Substitutions in a minibinder against a DUF4252 protein

The target is a DUF4252 domain-containing protein from Saprospiraceae, possibly a single domain of it.

Target sequence: MKNALLIACLALGFLPSCRKDSVNMQSLDLQPHGIPVTIMAPDSAVIQEKDYNFMRDITVKKGDQFFIQIFEFAAPKQDAAGEKLRQLTAVQEDPFFREVIKEEDQGFIFSKMADSTTLDYDFRYVRILGEKELIFQTGLVGSFSLEDVKLMYNAVK

Starting binder sequence: SLKLLREFMASLVRNGKTEAYLPVAELYEKIMGEADDDDDDDYDEYYNEESEEELYDILEEYGLVDEYEEFEEEEEQ

Modelled complex:
Amino acid sequence: MKNALLIACLALGFLPSCRKDSVNMQSLDLQPHGIPVTIMAPDSAVIQEKDYNFMRDITVKKGDQFFIQIFEFAAPKQDAAGEKLRQLTAVQEDPFFREVIKEEDQGFIFSKMADSTTLDYDFRYVRILGEKELIFQTGLVGSFSLEDVKLMYNAVK
Amino acid sequence: SLKLLREFMASLVRNGKTEAYLPVAELYEKIMGEADDDDDDDYDEYYNEESEEELYDILEEYGLVDEYEEFEEEEEQ
């Protein structure tokens, strides 16, 4: 009887997982903020915009787990895959870089060290829309799990 | 110069070095806020020796002094 109670407590402890992010995702049109794209985001995500004329800085945030940073600037080339490779080279040159988890023509997911023992995750996704380049990534503050990054990466594709 | 600061801000993003982006952007906003409060079109007057010292304090904190100076040299070409 004691062994059955211990097994039941452990089973109950592992079964109720929190997986509410995907249930709350909805279309978010960023055109009112000068970005002609629609992404998926949790309901009631907070949008902040800074327009510097030479560049636009937009964040979309809900809690600590969903935080997308968007940069918009003049596209140097009409080549999203080439600009993705530029971003990939840059992150791989960082001493804290660890591993590319997923790579596609316009984006990638990677891991990096947040400190000597803690792994963190980020992504880059590149779009060229007319004469503008967009770069999507995680927020510049905070740390994100692989599952958080996968959700955000798929949200901006 | 203010032009160089703008170009460096954009280069931090393009080159994936976004850790220093926030404090550099805050410095830029401080300079532009002071310029916008004045009717003068000469924004370079507000990027002065004090502002450059603040920039170098940021660059030293993030280990970017050599990179910034290399960036500045490339702009001369």
């Amino acid at each position: 009887m004691k062994n059955a109670l211990l097994i039941a407590c452990l089973a109950l402890g592992f079964l109720p997982s929190c997986r509410k992010d995907s249930v709350n995702m909805q279309s978010l049109d960023l055109q009112p903020h000068g970005i002609p794209v629609t992404i998926m985001a949790p309901d009631s995500a907070v949008i902040q915009e800074k327009d510097y004329n030479f560049m636009r800085d937009i964040t979309v945030k809900k809690g600590d787990q969903f935080f997308i940073q968007i940069f918009e600037f003049a596209a140097p080339k009409q080549d999203a895959a080439g600009e993705k490779l530029r971003q990939l080279t840059a992150v791989q040159e960082d001493p804290f870089f660890r591993e590319v988890i997923k790579e596609e023509d316009q984006g990638f997911i990677f891991s990096k060290m947040a400190d000597s023992t803690t792994l963190d995750y980020d992504f880059r996704y590149v779009r060229i829309l007319g004469e503008k380049e967009l770069i999507f990534q995680t927020g510049l503050v905070g740390s994100f799990s692989l599952e958080d990054v996968k959700l955000m990466y798929n949200a901006v594709k | 110069s203010l032009k160089l600061l703008r170009e460096f801000m954009a280069s931090l993003v393009r080159n994936g070095k976004t850790e220093a982006y926030l404090p550099v952007a805050e410095l830029y906003e401080k300079i532009m806020g002071e310029a916008d409060d004045d009717d003068d079109d000469d924004y370079d007057e507000y990027y002065n020796e004090e502002s450059e010292e603040e920039l170098y304090d940021i660059l030293e904190e993030y280990g970017l002094v050599d990179e910034y100076e290399e960036f500045e040299e490339e702009e001369e070409q």

All structures and binding outcomes here come from computed models of the complex, not from measurements.

Step 1. What does Y21M, in the binder's second helix, do to the starting design, our initial template?

Result: Predicted binding is weaker. Methionine keeps tyrosine's contacts with target M55, F71 and L140 and adds Y52, but cannot replace its hydrogen bond to target D57. That bond probably matters.

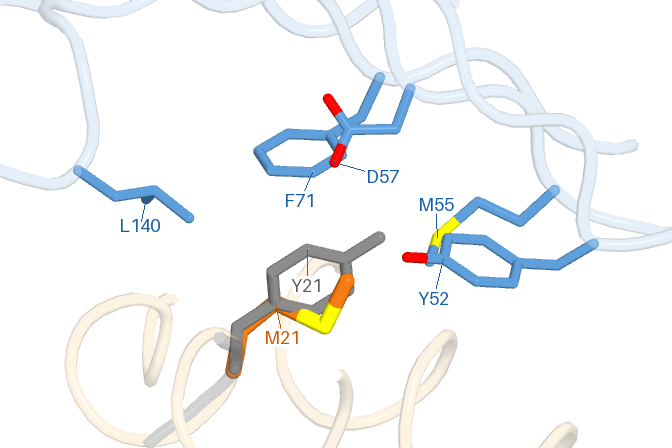
Y21M with target Y52, M55, D57, F71 and L140; close-ups show the old side chain in gray, the new in orange and the target in blue. Only one of the repeated predictions is pictured each time, with dashes for its possible hydrogen bonds; only those that persist from model to model count as bonds in the text.

Step 2. What happens with E61A in the third helix and Y68F in the fourth?

Result: Predicted binding is unchanged, and the template stays. Neither position makes lasting contact with the target, before or after. Elsewhere, binder N15 gains a hydrogen bond to target R86, without evident benefit.

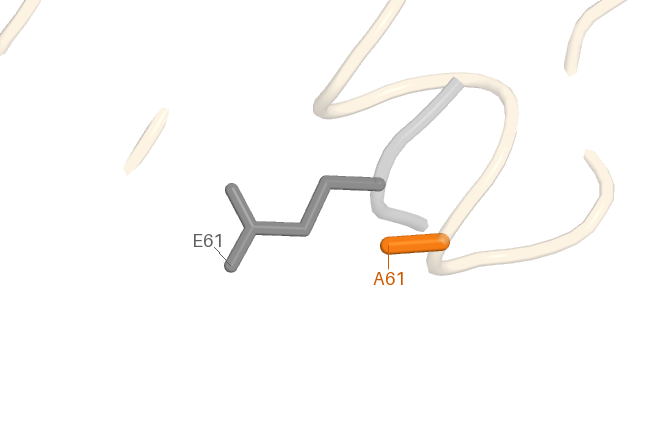
E61A, with no target residue near enough to draw.

Step 3. How does M9I, in the first helix, fare?

Result: It is predicted to be tolerated but is not adopted. Methionine rests against target Y52 and isoleucine against F54, apparently an even exchange of nonpolar contacts.

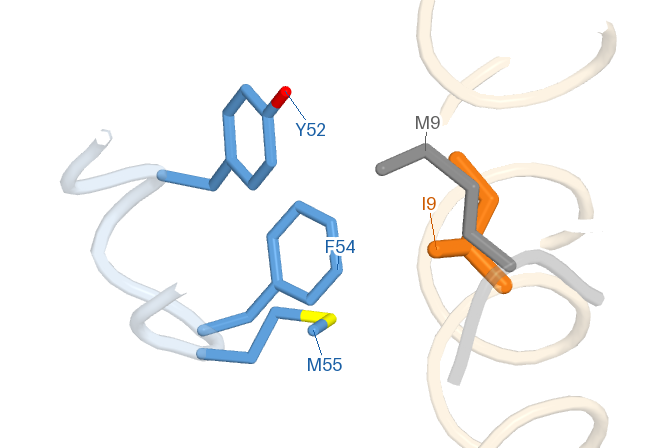
M9I with target Y52, F54 and M55.

Step 4. What comes of K3R in the first helix with T18M in the second?

Result: Predicted binding is stronger, and this becomes the template. R3 reaches target F54, which lysine did not steadily touch. M18 trades threonine's hydrogen bond to target Q137 for contact with F71, and binder R6 gains a hydrogen bond to the target's Y52 backbone. Arginine and methionine both suit aromatic surfaces, so either substitution could be responsible.

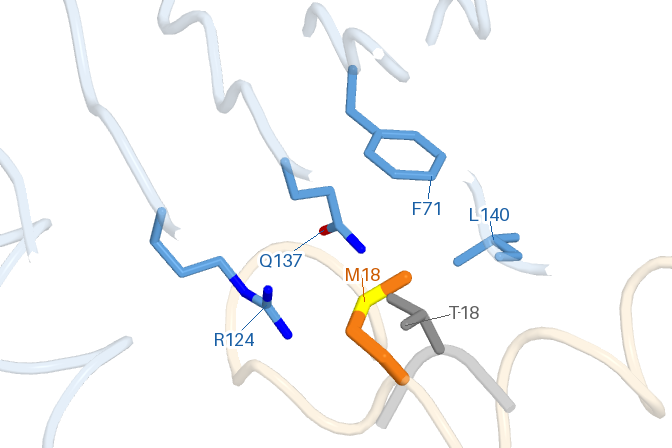
T18M with target F71, R124, Q137 and L140.

Step 5. What if M9K is combined with the loop substitution K17Q?

Result: The modelled interaction gets much weaker. K9 still meets target Y52, while Q17 gives up a faint contact with target E93. Binder R3 and R14 lose target F54 and P76, respectively. A charge may be unwelcome at position 9, though K17Q could contribute.

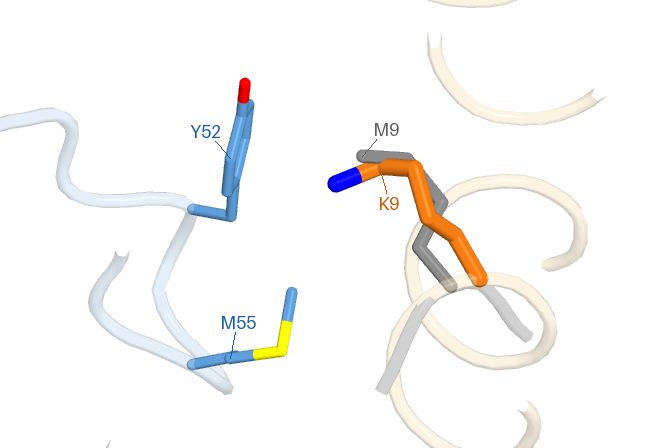
M9K with target Y52 and M55.

Step 6. How does the second helix respond to E19Y?

Result: Predicted binding is reduced. Glutamate sits near the like charge of target D94, whereas tyrosine only grazes that residue. Removing a repulsion might be expected to help, so the contacts do not explain this loss.

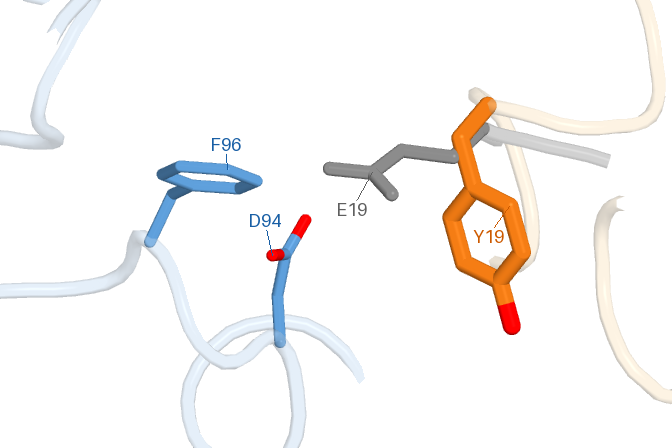
E19Y with target D94 and F96.

Step 7. What does R14D do in the first helix?

Result: It is computed to be highly unfavorable. Arginine lies against target F73 and P76, with a backbone hydrogen bond to Q87. Aspartate keeps F73 and Q87 and forms a salt bridge with target R86, but loses P76 and brings negative charge near target E83 and E133. Repulsion and shorter reach probably outweigh the new bridge.

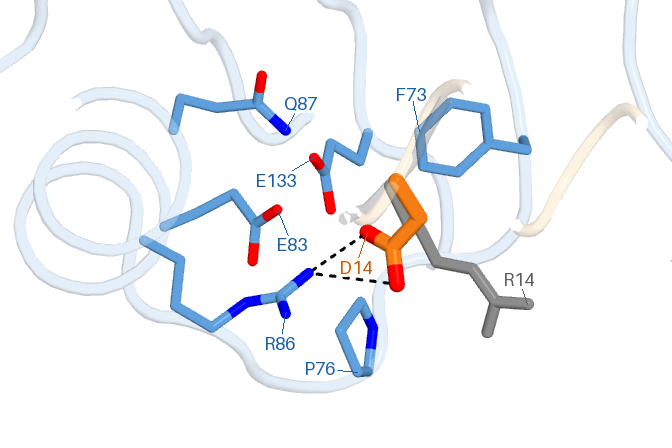
R14D with target F73, P76, E83, R86, Q87 and E133.

Step 8. What is the effect of R6Y, also in the first helix?

Result: Predicted binding is weaker. Arginine contacts target Y52 and F54 and hydrogen bonds to the Y52 backbone. Tyrosine keeps F54 but leaves Y52 to hydrogen bond with N53. The flexible, charged arginine seems to fit this patch better.

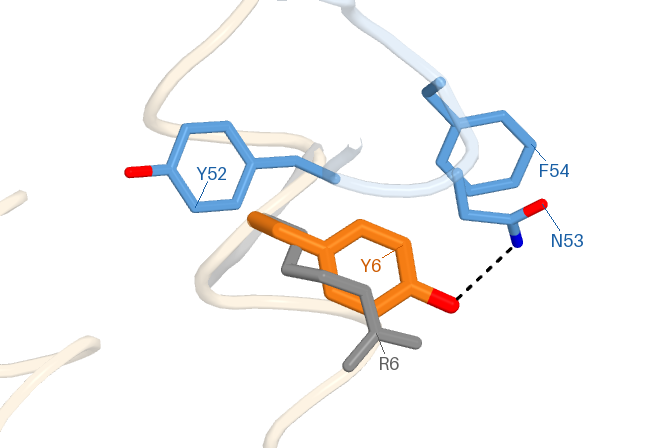
R6Y with target Y52, N53 and F54.

Step 9. How do E7F and R14V fare together in the first helix?

Result: The pair is predicted to be damaging. F7 loses glutamate's contact with target F54. V14 retains target F73 and the backbone bond to Q87, but touches R86 instead of P76. Binder R3 also loses target F54, and R6 loses Y52, so the cost cannot be assigned to either substitution.

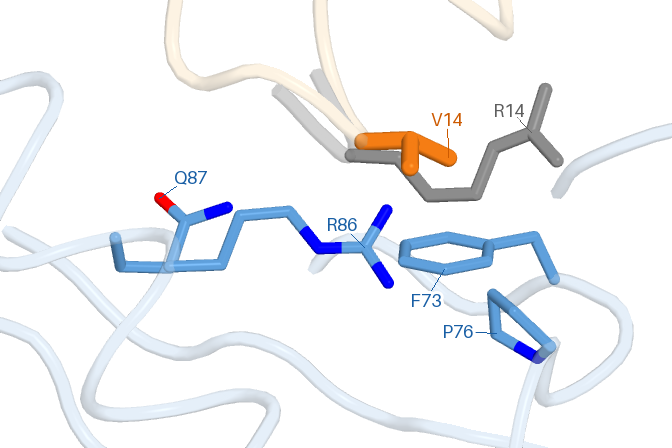
R14V with target F73, P76, R86 and Q87.

Step 10. What follows from M9F in the first helix plus L22K in the second?

Result: Predicted binding is about the same, so the template stands. F9 extends methionine's contact with target Y52 to F54 and M55. K22 abandons leucine's contact with target L140 and merely brushes V141, while binder R3 and R6 lose F54 and Y52, respectively. Gains and losses may cancel.

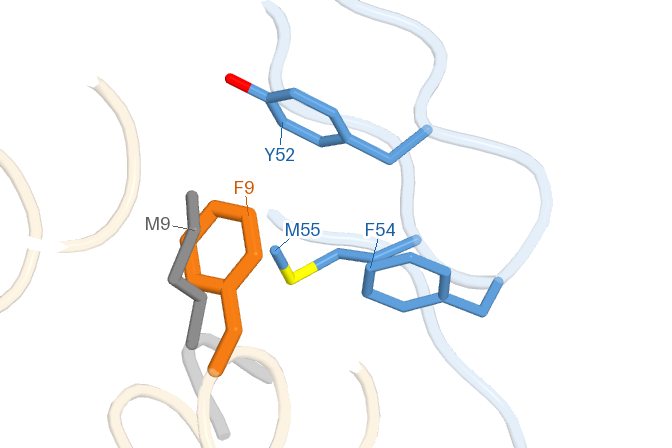
M9F with target Y52, F54 and M55.

Step 11. What does shortening a second-helix side chain with E29D do?

Result: It is computed to be neutral and is not kept. Both acids contact target K50 and hydrogen bond to Y52. Aspartate also forms a salt bridge with K50, to no clear advantage.

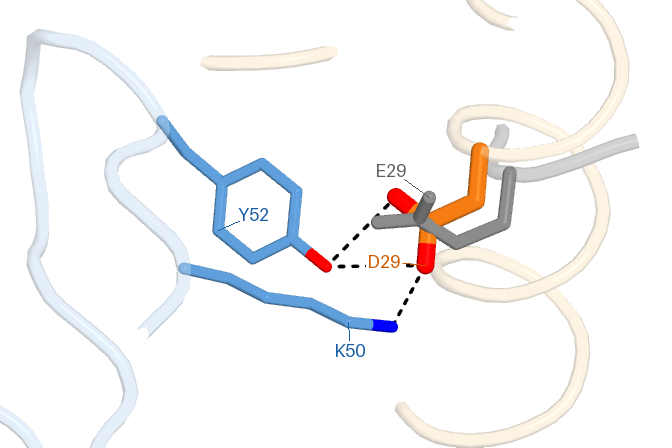
E29D with target K50 and Y52.

Step 12. What about the charge reversal E7K in the first helix?

Result: Predicted binding is improved, and K7 joins R3 and M18 in the template. Lysine lies against target F54, as glutamate did, and binder R6 loses its bond to the target's Y52 backbone. These contacts do not explain the gain, although a positive charge may suit the aromatic ring better.

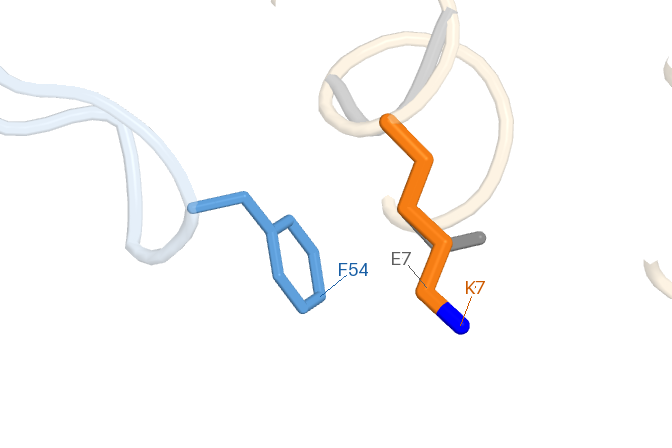
E7K with target F54.

Step 13. How does this template take E29D and D36E, both in the second helix?

Result: The modelled interaction is essentially unchanged, and neither is carried forward. D29 preserves glutamate's salt bridge with target K50 and hydrogen bond to Y52. Position 36 has no persistent target contact with either acid.

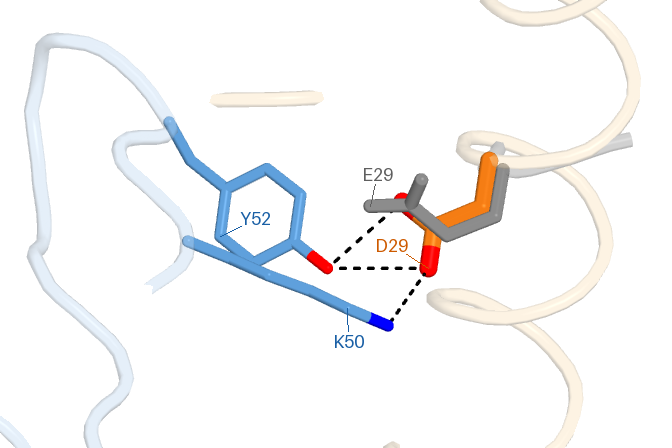
E29D with target K50 and Y52.

Step 14. What happens with R3A and V13I in the first helix?

Result: Together they are computed to be unfavorable. A3 scarcely reaches target F54, which arginine rested against. I13 keeps valine's contacts with target M55, F71 and F73 and its backbone bond to Q87, but binder M18 loses F71. Either the trimmed arginine or crowding by isoleucine could be the cause.

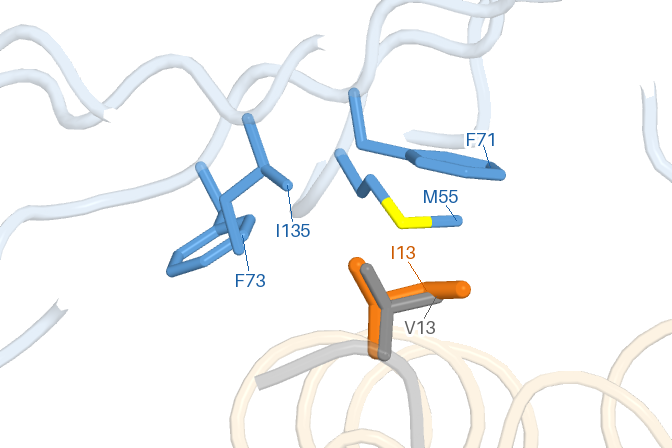
V13I with target M55, F71, F73 and I135.

Step 15. What does E29W do?

Result: The modelled interaction gets weaker. Tryptophan contacts target K50 and Y52 and still hydrogen bonds to Y52, but cannot form the salt bridge with K50. Since aspartate is tolerated here, the negative charge appears to matter more than the exact length.

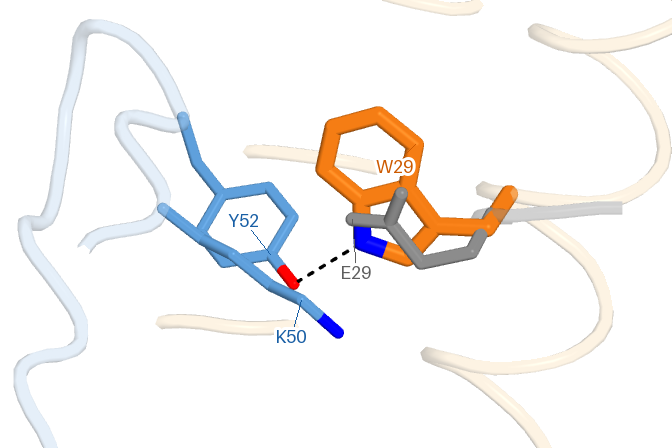
E29W with target K50 and Y52.

Step 16. How does the first helix take A10D with V13Y?

Result: Predicted binding is greatly reduced. In the template, A10 touches target M55 and V13 nestles among M55, F71 and F73. The variant cannot be placed reliably on the target, so its contacts are unknown. A charge or a bulky ring could plausibly disrupt this nonpolar patch.

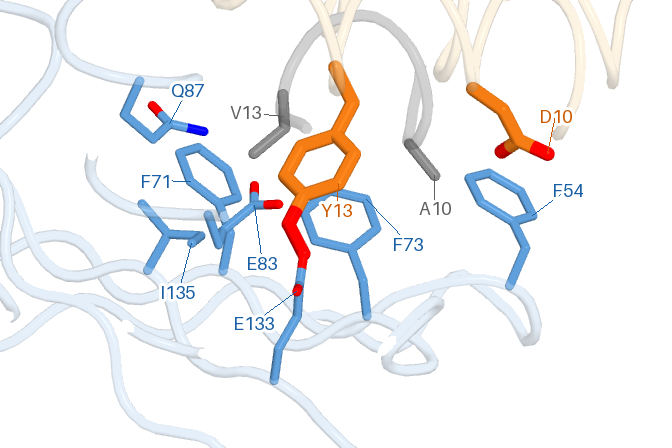
V13Y and A10D with target F54, F71, F73, E83, Q87, E133 and I135.

Step 17. What comes of introducing tryptophans with R6W and Y21W?

Result: Predicted binding is weaker. W6 keeps target Y52 and F54 and adds N53. W21 retains the nonpolar contacts and adds Y52 but, like methionine earlier, lacks the hydrogen bond to target D57. Binder M18 and L22 lose target Q137 and L140, respectively. The loss agrees with steps 1 and 8, though the shares cannot be separated.

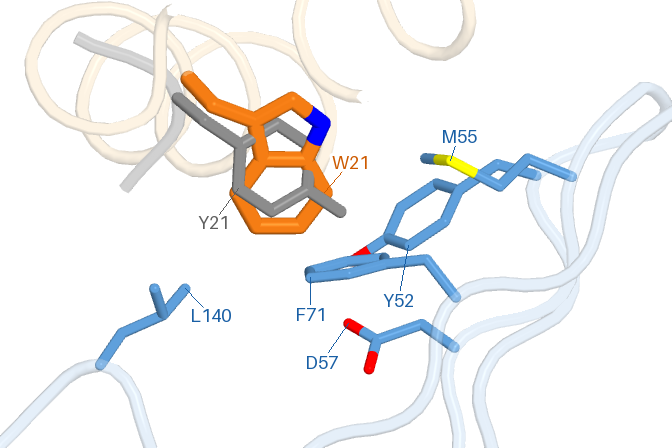
Y21W with target Y52, M55, D57, F71 and L140.

Step 18. What does E29D do alone on the current template?

Result: It is predicted to be tolerated, and the template keeps E29. The salt bridge with target K50 and the hydrogen bond to Y52 both survive, suggesting that either acid serves.

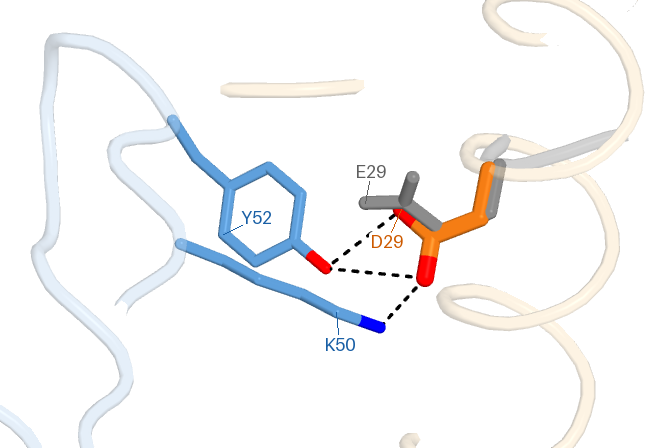
E29D with target K50 and Y52.

Step 19. What is the effect of A10Y with R14A?

Result: The pair is predicted to be severely damaging. Y10 adds target F73 to alanine's contact with M55. A14 makes only backbone hydrogen bonds, to target R86 and Q87, losing arginine's contacts with F73 and P76 and the salt bridge it makes with E83 in this template. Binder V13 loses its bond to Q87. Removing arginine is a likely cause, but bulk at position 10 may contribute.

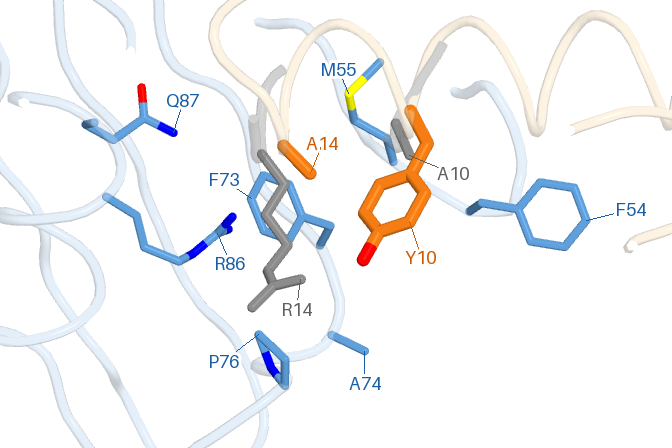
R14A and A10Y with target F54, M55, F73, A74, P76, R86 and Q87.

The best design overall is the template from step 12, carrying K3R, E7K and T18M. Its predicted binding is much stronger than the starting design's, and its interface is modelled with confidence.

Final binder sequence: SLRLLRKFMASLVRNGKMEAYLPVAELYEKIMGEADDDDDDDYDEYYNEESEEELYDILEEYGLVDEYEEFEEEEEQ

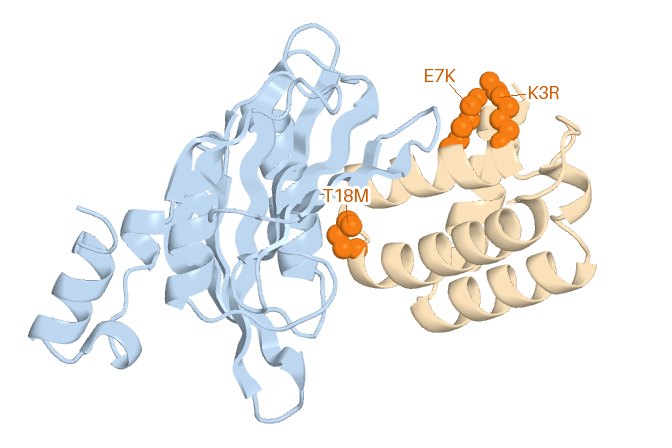
The whole final complex, with the target pale blue, the binder pale orange and side chains that differ from the start as orange spheres.

The predictions favor a binder whose first two helices cover the target's aromatic and nonpolar residues. Around target F54, they favor long, positive side chains: R3, R6 and K7. Against target M55, F71 and F73, they favor small A10 and V13 with flexible M18, although these were only changed in pairs. Position 9 accepts methionine, isoleucine or, in one pairing, phenylalanine.

Specific polar contacts border this patch. The models prefer arginine at position 14, reaching target F73, P76 and E83; tyrosine at 21, hydrogen bonding to target D57; and either acid at 29, pairing with target K50.

They disfavor an acid at position 14 most clearly, and also aromatic replacements at 6, 19 and 29. Shortening R14, adding charge at 9 or 10, and enlarging 10 or 13 look risky on the evidence of paired substitutions. The changes tried at 36, 61 and 68, away from the interface, bring no predicted benefit.